Biochemist: The target is a histone acetyltransferase from Psychromonas, possibly just one domain of it: MLAADKPYRIVTYCCDYAVEVTDIFYAAVHSIDPKVYSLAQQSAWATLPINYRQWAKRLSVKKPFLLLIEEQVVGFMELDDDGHIDCAYVHPHFQQQGVGSLLLTYIINHAQGMGLPVLYVEASMLAKPLFEKFGFKIVRQQTAWRNGLAFVQYVMQRNISFKVKKGKYNA

The starting design is a 77-residue minibinder: MSAYERAREILEENRPEGKDEEYRRLIEHLDELKAEMGDSLDAQELVAAFTKFRVANGIDRKALRPLYRKYRELLEE

Here is the predicted structure of the unmutated complex.
């Protein structure tokens, strides 16, 4: 049974989730196949020891959407007020089970309700297929630098249609 | 006042400090869009164009964030 087939909730971050969300970020990065991102790259991106205070401070501003299964946070995704999708991570035990798709579906619907006309993201090569599935198109490729190491990113965007044909059901 | 005229007003009133080249290119892009679309250019297209321009040109989101937040007010009008 895939995680996406189980009962789930999507909630907005509150500080009670700070440690759990931070742990998901570190677990997700450090579980990446070293053939994709070397151990040095993983350490440069998610530097140990974990600075939980700094993460809690960041999360209080970012306020990601969290997907919960049986009250466990299994993934999170951030949306900035200009349409930027920032951090998007799924707990390693729940990867490739539809969690990312559920979060992204929620984000797109939420952005539509906010009246945002465009979404954009700097996707890793691992995340690129998810965003392509949801209609994001590559605008350009770029290099991010973290702690002296380079990371290829695909800058991707999609339009959001905000018009709903409500009159179609009311004569 | 047209959405374009309102957009120009916001840009002129909120010129970013230290970002003269980015600002100049944004103004050029907006004026080109007005020339192409004329009266069809509405607030949604203007706000989308701002983001698409910045993203396409690799302009750091922080560089124009205060301007964007004012510019996005076009959607509230």
């Amino acid at each position: 049974m895939l995680a996406a087939d189980k009962p789930y909730r999507i909630v907005t971050y509150c500080c009670d989730y700070a440690v759990e969300v931070t742990d998901i970020f570190y677990a997700a990065v450090h579980s990446i196949d070293p053939k994709v991102y070397s151990l040095a790259q993983q350490s440069a991106w998610a530097t140990l020891p974990i600075n939980y205070r700094q993460w809690a401070k960041r999360l209080s501003v970012k306020k990601p959407f969290l997907l919960l299964i049986e009250e466990q946070v299994v993934g999170f995704m951030e949306l900035d007020d200009d349409g930027h999708i920032d951090c998007a991570y799924v707990h390693p035990h729940f990867q490739q089970q539809g969690v990312g798709s559920l979060l992204l579906t929620y984000i797109i619907n939420h952005a539509q309700g906010m009246g945002l006309p465009v979404l954009y993201v700097e996707a890793s090569m691992l995340a690129k297929p998810l965003f392509e599935k949801f209609g994001f198109k590559i605008v350009r490729q770029q290099t991010a630098w973290r702690n002296g190491l380079a990371f290829v990113q695909y800058v991707m965007q999609r339009n959001i249609s905000f018009k709903v044909k409500k009159g179609k059901y009311n004569a | 006042m047209s959405a374009y005229e309102r957009a120009r007003e916001i840009l002129e009133e909120n010129r970013p400090e230290g970002k003269d080249e980015e600002y100049r290119r944004l103004i050029e892009h907006l004026d080109e869009l007005k020339a192409e679309m004329g009266d069809s250019l509405d607030a949604q297209e203007l706000v989308a164009a701002f983001t698409k321009f910045r993203v396409a040109n690799g302009i750091d989101r922080k560089a124009l964030r205060p301007l964007y937040r004012k510019y996005r007010e076009l959607l509230e009008e």

How does it sit?

Structural biologist: Binder helix 3 lies across the target's strands and loops. Its Q44, V47, A48, T51 and V55 cover a largely hydrophobic patch formed by the target's F162, P117, V118 and Y120, and its K52 hydrogen-bonds to target N159. Binder R54, along with R61 and R69 from helix 4, pairs with the target's acidic run of D80, D81 and D82. All these structures and binding changes are computed, with no measurement to confirm them.

Biochemist: If we swap A to Y at position 48, does the binder hold on any differently?

Structural biologist: Yes, it is predicted to lose much of its hold. Alanine rests against target P117, whereas the tyrosine mutant has no reliable placement. The ring probably cannot fit where a methyl group does.

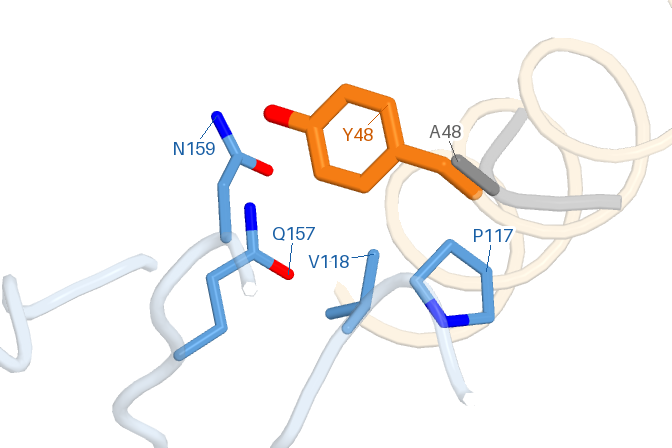
A to Y at position 48, overlaid on the earlier pose, with the old side chain gray, the new one orange, and target P117, V118, Q157 and N159 blue. These views use one predicted model apiece and draw its polar contacts as dashes; the text follows the consensus of the predictions, so the two can differ.

Biochemist: Do Q to H at position 44, L to I at 64 and R to M at 72 strengthen the hold?

Structural biologist: Yes, predicted binding strengthens, and this mutant becomes the incumbent. H44 keeps target F162 and adds P117, plausibly because a flat ring stacks well against both. Position 64 has no lasting target contact either way. M72 gives up arginine's hydrogen bonds to the backbone of target D81 and M114 and lies against D82. Binder Y68 gains a hydrogen bond to D82, while R69 loses its salt bridge. No single substitution can take the credit.

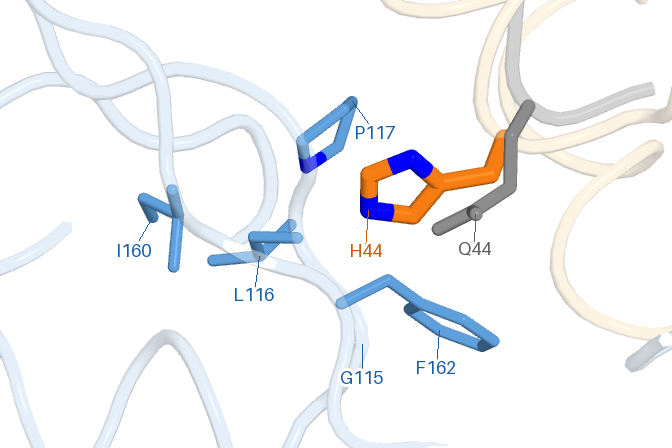
Q to H at position 44, beside target P117, I160 and F162.

Biochemist: Do S to A at position 40, R to Y at 61 and M to F at 72 make a better binder?

Structural biologist: No, a far worse one in the prediction. Position 40 stays off the target, and F72 adds contact with target L116. But neutral Y61 forfeits arginine's salt bridges to target D80 and D82, my main suspect among the three changes.

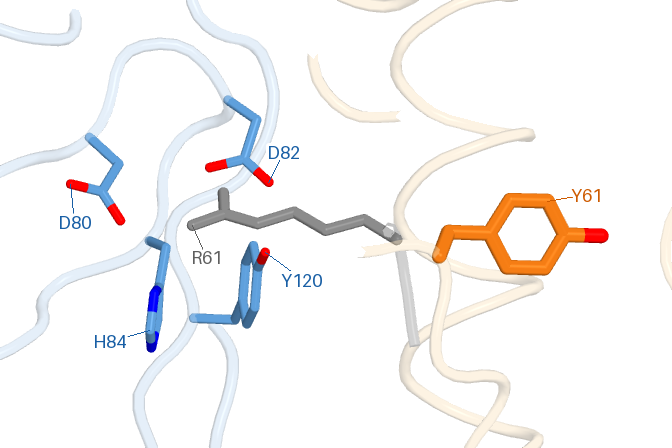
R to Y at position 61, near target D80, D82, H84 and Y120.

Biochemist: With A to R at position 48, A to R at 56 and R to Q at 61, does the grip change?

Structural biologist: Yes, the modelled grip is much weaker. R48 adds hydrogen bonds to target N159 and the backbone of P117 and I160, while position 56 still only grazes the surface. Q61 loses the salt bridges and just brushes target D82. The lost charge pairing or crowding at 48 may outweigh the new bonds.

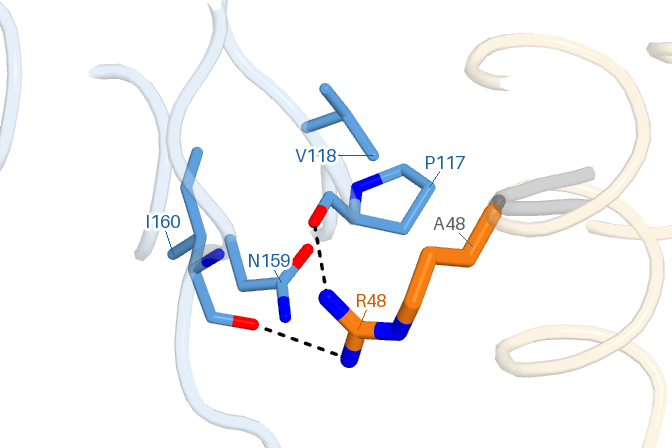
A to R at position 48, with target P117, V118, N159 and I160.

Biochemist: Is binding stronger with D to T at position 42, R to L at 61 and M to A at 72?

Structural biologist: No, it is predicted to be far weaker. Position 42 remains out of contact. L61 touches target D82 but cannot pair with its charge, and A72 no longer reaches it. Either loss could matter.

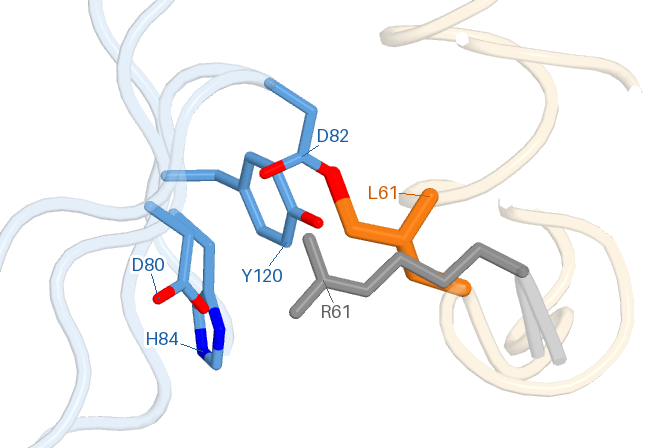
R to L at position 61, near target D80, D82, H84 and Y120.

Biochemist: Does E to I at position 77 improve the binder?

Structural biologist: No, it is computed to be much worse. The terminal glutamate has no steady partner, and isoleucine only skims target M114 and L116. Those contacts don't explain the drop.

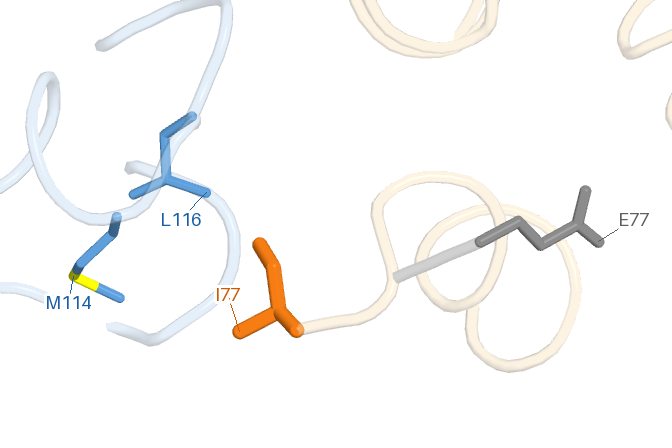
E to I at position 77, with the old binder overlaid on the new pose, near target M114 and L116.

Biochemist: If we swap in D to E at position 42, A to P at 48 and Y to F at 68, is the hold different?

Structural biologist: Yes, the predicted hold falls sharply, with no dependable binding arrangement. Proline may distort helix 3 just where alanine meets target P117. F68 also lacks the hydroxyl that bonds to target D82, so the blame is uncertain.

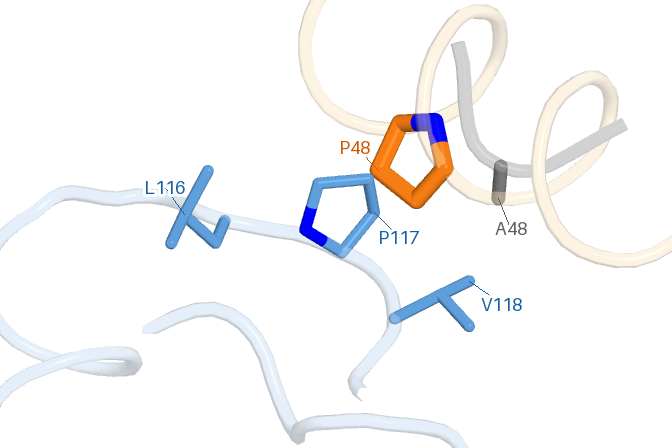
A to P at position 48, overlaid on the earlier pose, by target L116, P117 and V118.

Biochemist: Does A to F at position 56 strengthen binding?

Structural biologist: No, computed binding gets much weaker. Like alanine, the ring hardly meets target V139 and R140. Meanwhile binder R54 and Y68 lose hydrogen bonds to target Y120 and D82, suggesting that the added bulk shifts the fit.

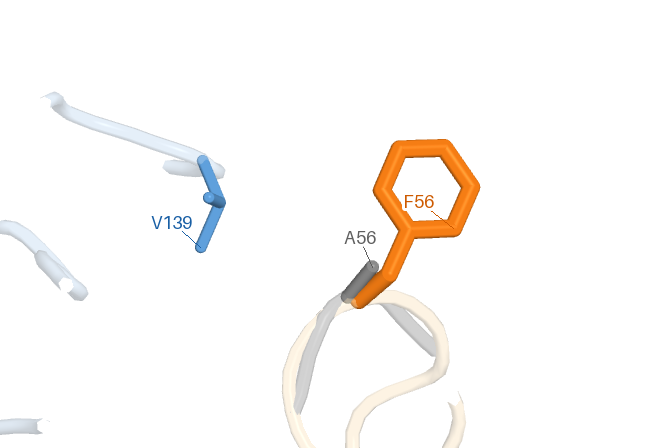
A to F at position 56, near target V139.

Biochemist: Do V to P at position 47, A to M at 48 and L to M at 74 give a better binder?

Structural biologist: No, a far poorer one is predicted, and its position on the target is unresolved. In the incumbent, V47 and A48 both nestle against target P117, while L74 makes no regular contact. A helix-breaking proline beside a longer side chain plausibly spoils that close fit.

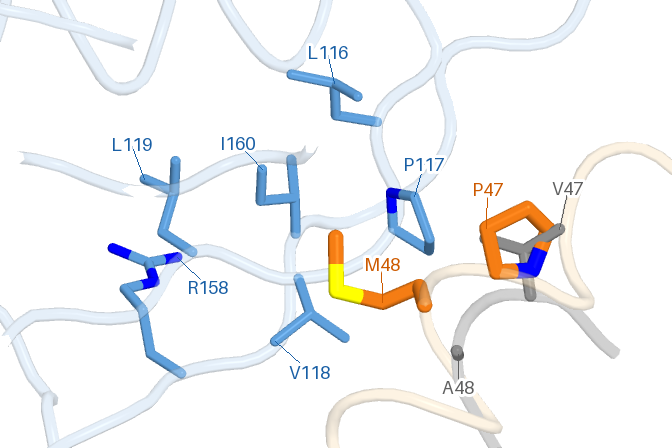
V to P at position 47 and A to M at 48, overlaid on the earlier pose, near target L116, P117, V118 and I160.

Biochemist: Do K to G at position 52, R to K at 61 and L to F at 74 alter the hold?

Structural biologist: Yes, the expected hold is far weaker, again without a trustworthy placement. Glycine removes the side chain that lies along target V118 and Q157 and bonds to N159, and it tends to loosen helices. K61 keeps the charge but lacks arginine's broad hydrogen-bonding group. I can't separate the three effects.

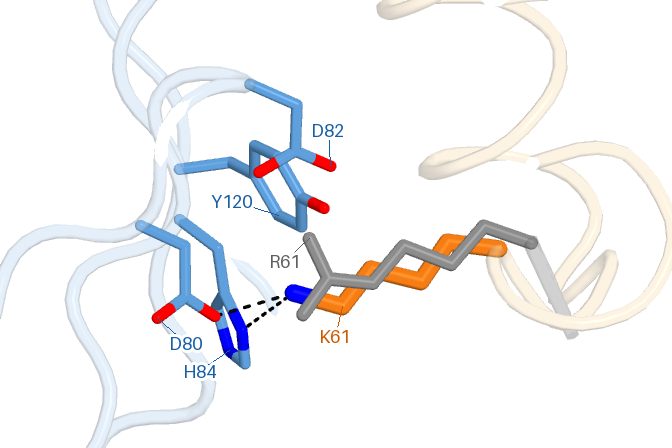
R to K at position 61, near target D80, D82, H84 and Y120.

Biochemist: Does M to A at position 72, alone, strengthen the hold?

Structural biologist: No, predicted binding weakens greatly. Methionine's contact with target D82 disappears, as do the hydrogen bonds from binder R54 to target Y120 and binder Y68 to D82. The longer side chain seems to brace this edge, and its loss could suffice to explain the earlier mutant containing A72.

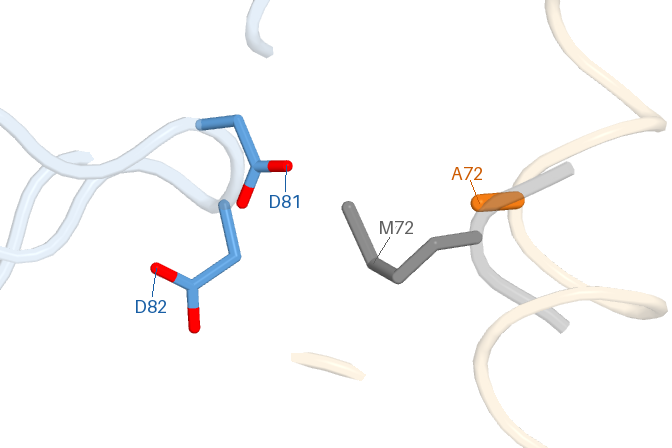
M to A at position 72, beside target D81 and D82.

Biochemist: Does L to F at position 74, by itself, make a better binder?

Structural biologist: No, a much worse one, as modelled. Neither residue keeps contact with the target, though binder Y68 loses its bond to target D82. The binder's own packing may be disturbed, but the contacts leave the cause open.

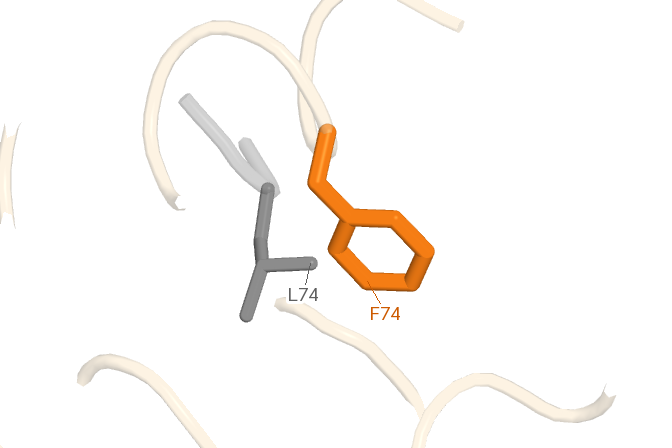
L to F at position 74, with no target residue close enough to draw.

Biochemist: With A to S at position 48, R to K at 54 and L to R at 75, does it hold differently?

Structural biologist: Yes, it is predicted to hold less well, though the fall is more moderate. S48 still meets target P117, K54 preserves the links to target D82 and Y120, and R75 now leans on target G115. Binder R61 and Y68 lose some contact with D82, but no substitution stands out as the cause.

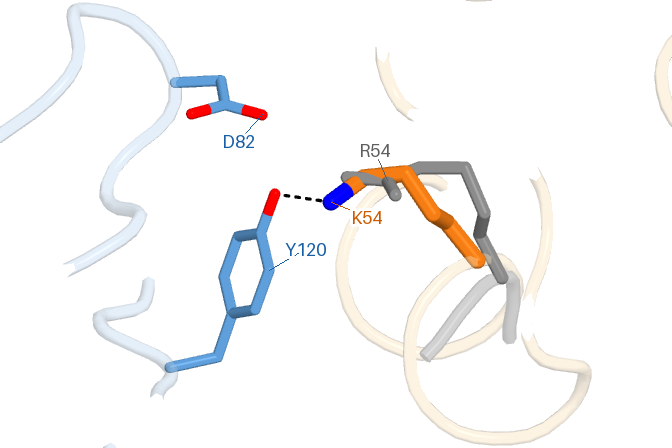
R to K at position 54, with target D82 and Y120.

Biochemist: Does T to E at position 51 strengthen binding?

Structural biologist: No, it is computed to be far weaker, with no convincing bound arrangement. Threonine tucks against target V118 and Y120. Glutamate would probably bury a negative charge there, close to the target's acidic D82.

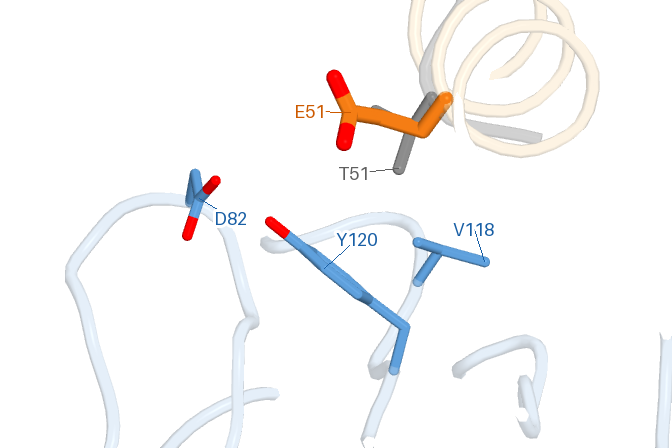
T to E at position 51, near target D82, V118 and Y120.

Biochemist: Does Y to T at position 68 make a better binder?

Structural biologist: Yes, the prediction says it does, making this the new incumbent. Threonine still touches target D82 but drops the hydrogen bond, so that bond appears dispensable. Binder R61 trades its salt bridge with target D80 for one with E122 and lies against H84, while binder L75 settles onto target L116. The smaller side chain may let helix 4 seat better.

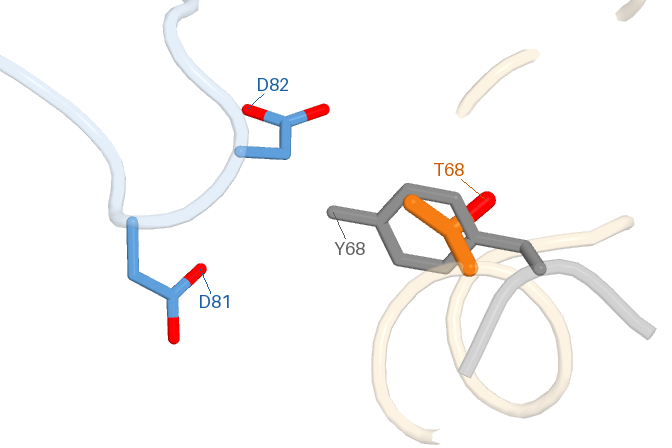
Y to T at position 68, beside target D81 and D82.

Biochemist: Which design is best overall?

Structural biologist: That one, carrying H44, I64, T68 and M72. Its interface is confidently modelled, and it is predicted to bind far better than the start: MSAYERAREILEENRPEGKDEEYRRLIEHLDELKAEMGDSLDAHELVAAFTKFRVANGIDRKAIRPLTRKYMELLEE

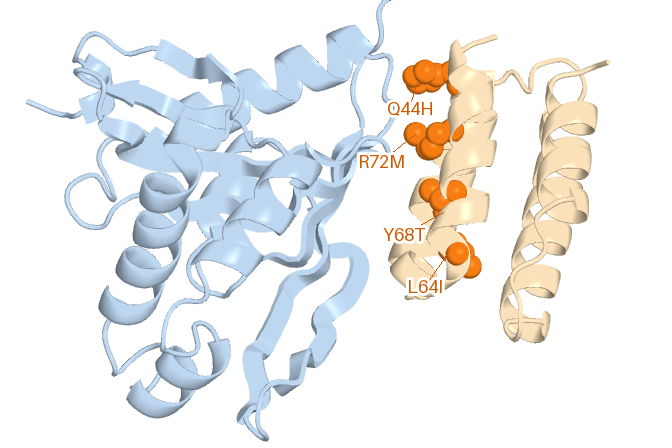
The final complex, with the target pale blue, the binder pale orange and the side chains changed from the start as orange spheres.

Biochemist: So what does this target want from a binder?

Structural biologist: The predictions favor an unbroken helix 3 with compact V47, A48 and T51 against the target's P117, V118 and Y120, flanked by binder H44, K52 and V55. They favor arginines at binder positions 54 and 61, facing target D82 and E122, although the evidence for those, as for H44 and K52, comes from combined substitutions. Beside target D82, they prefer threonine to tyrosine at binder position 68 and methionine to alanine at 72. They argue against bulk at binder positions 48 and 56, negative charge at 51 and probably proline in helix 3. Even away from the main interface, phenylalanine at 74 and isoleucine at 77 are best avoided.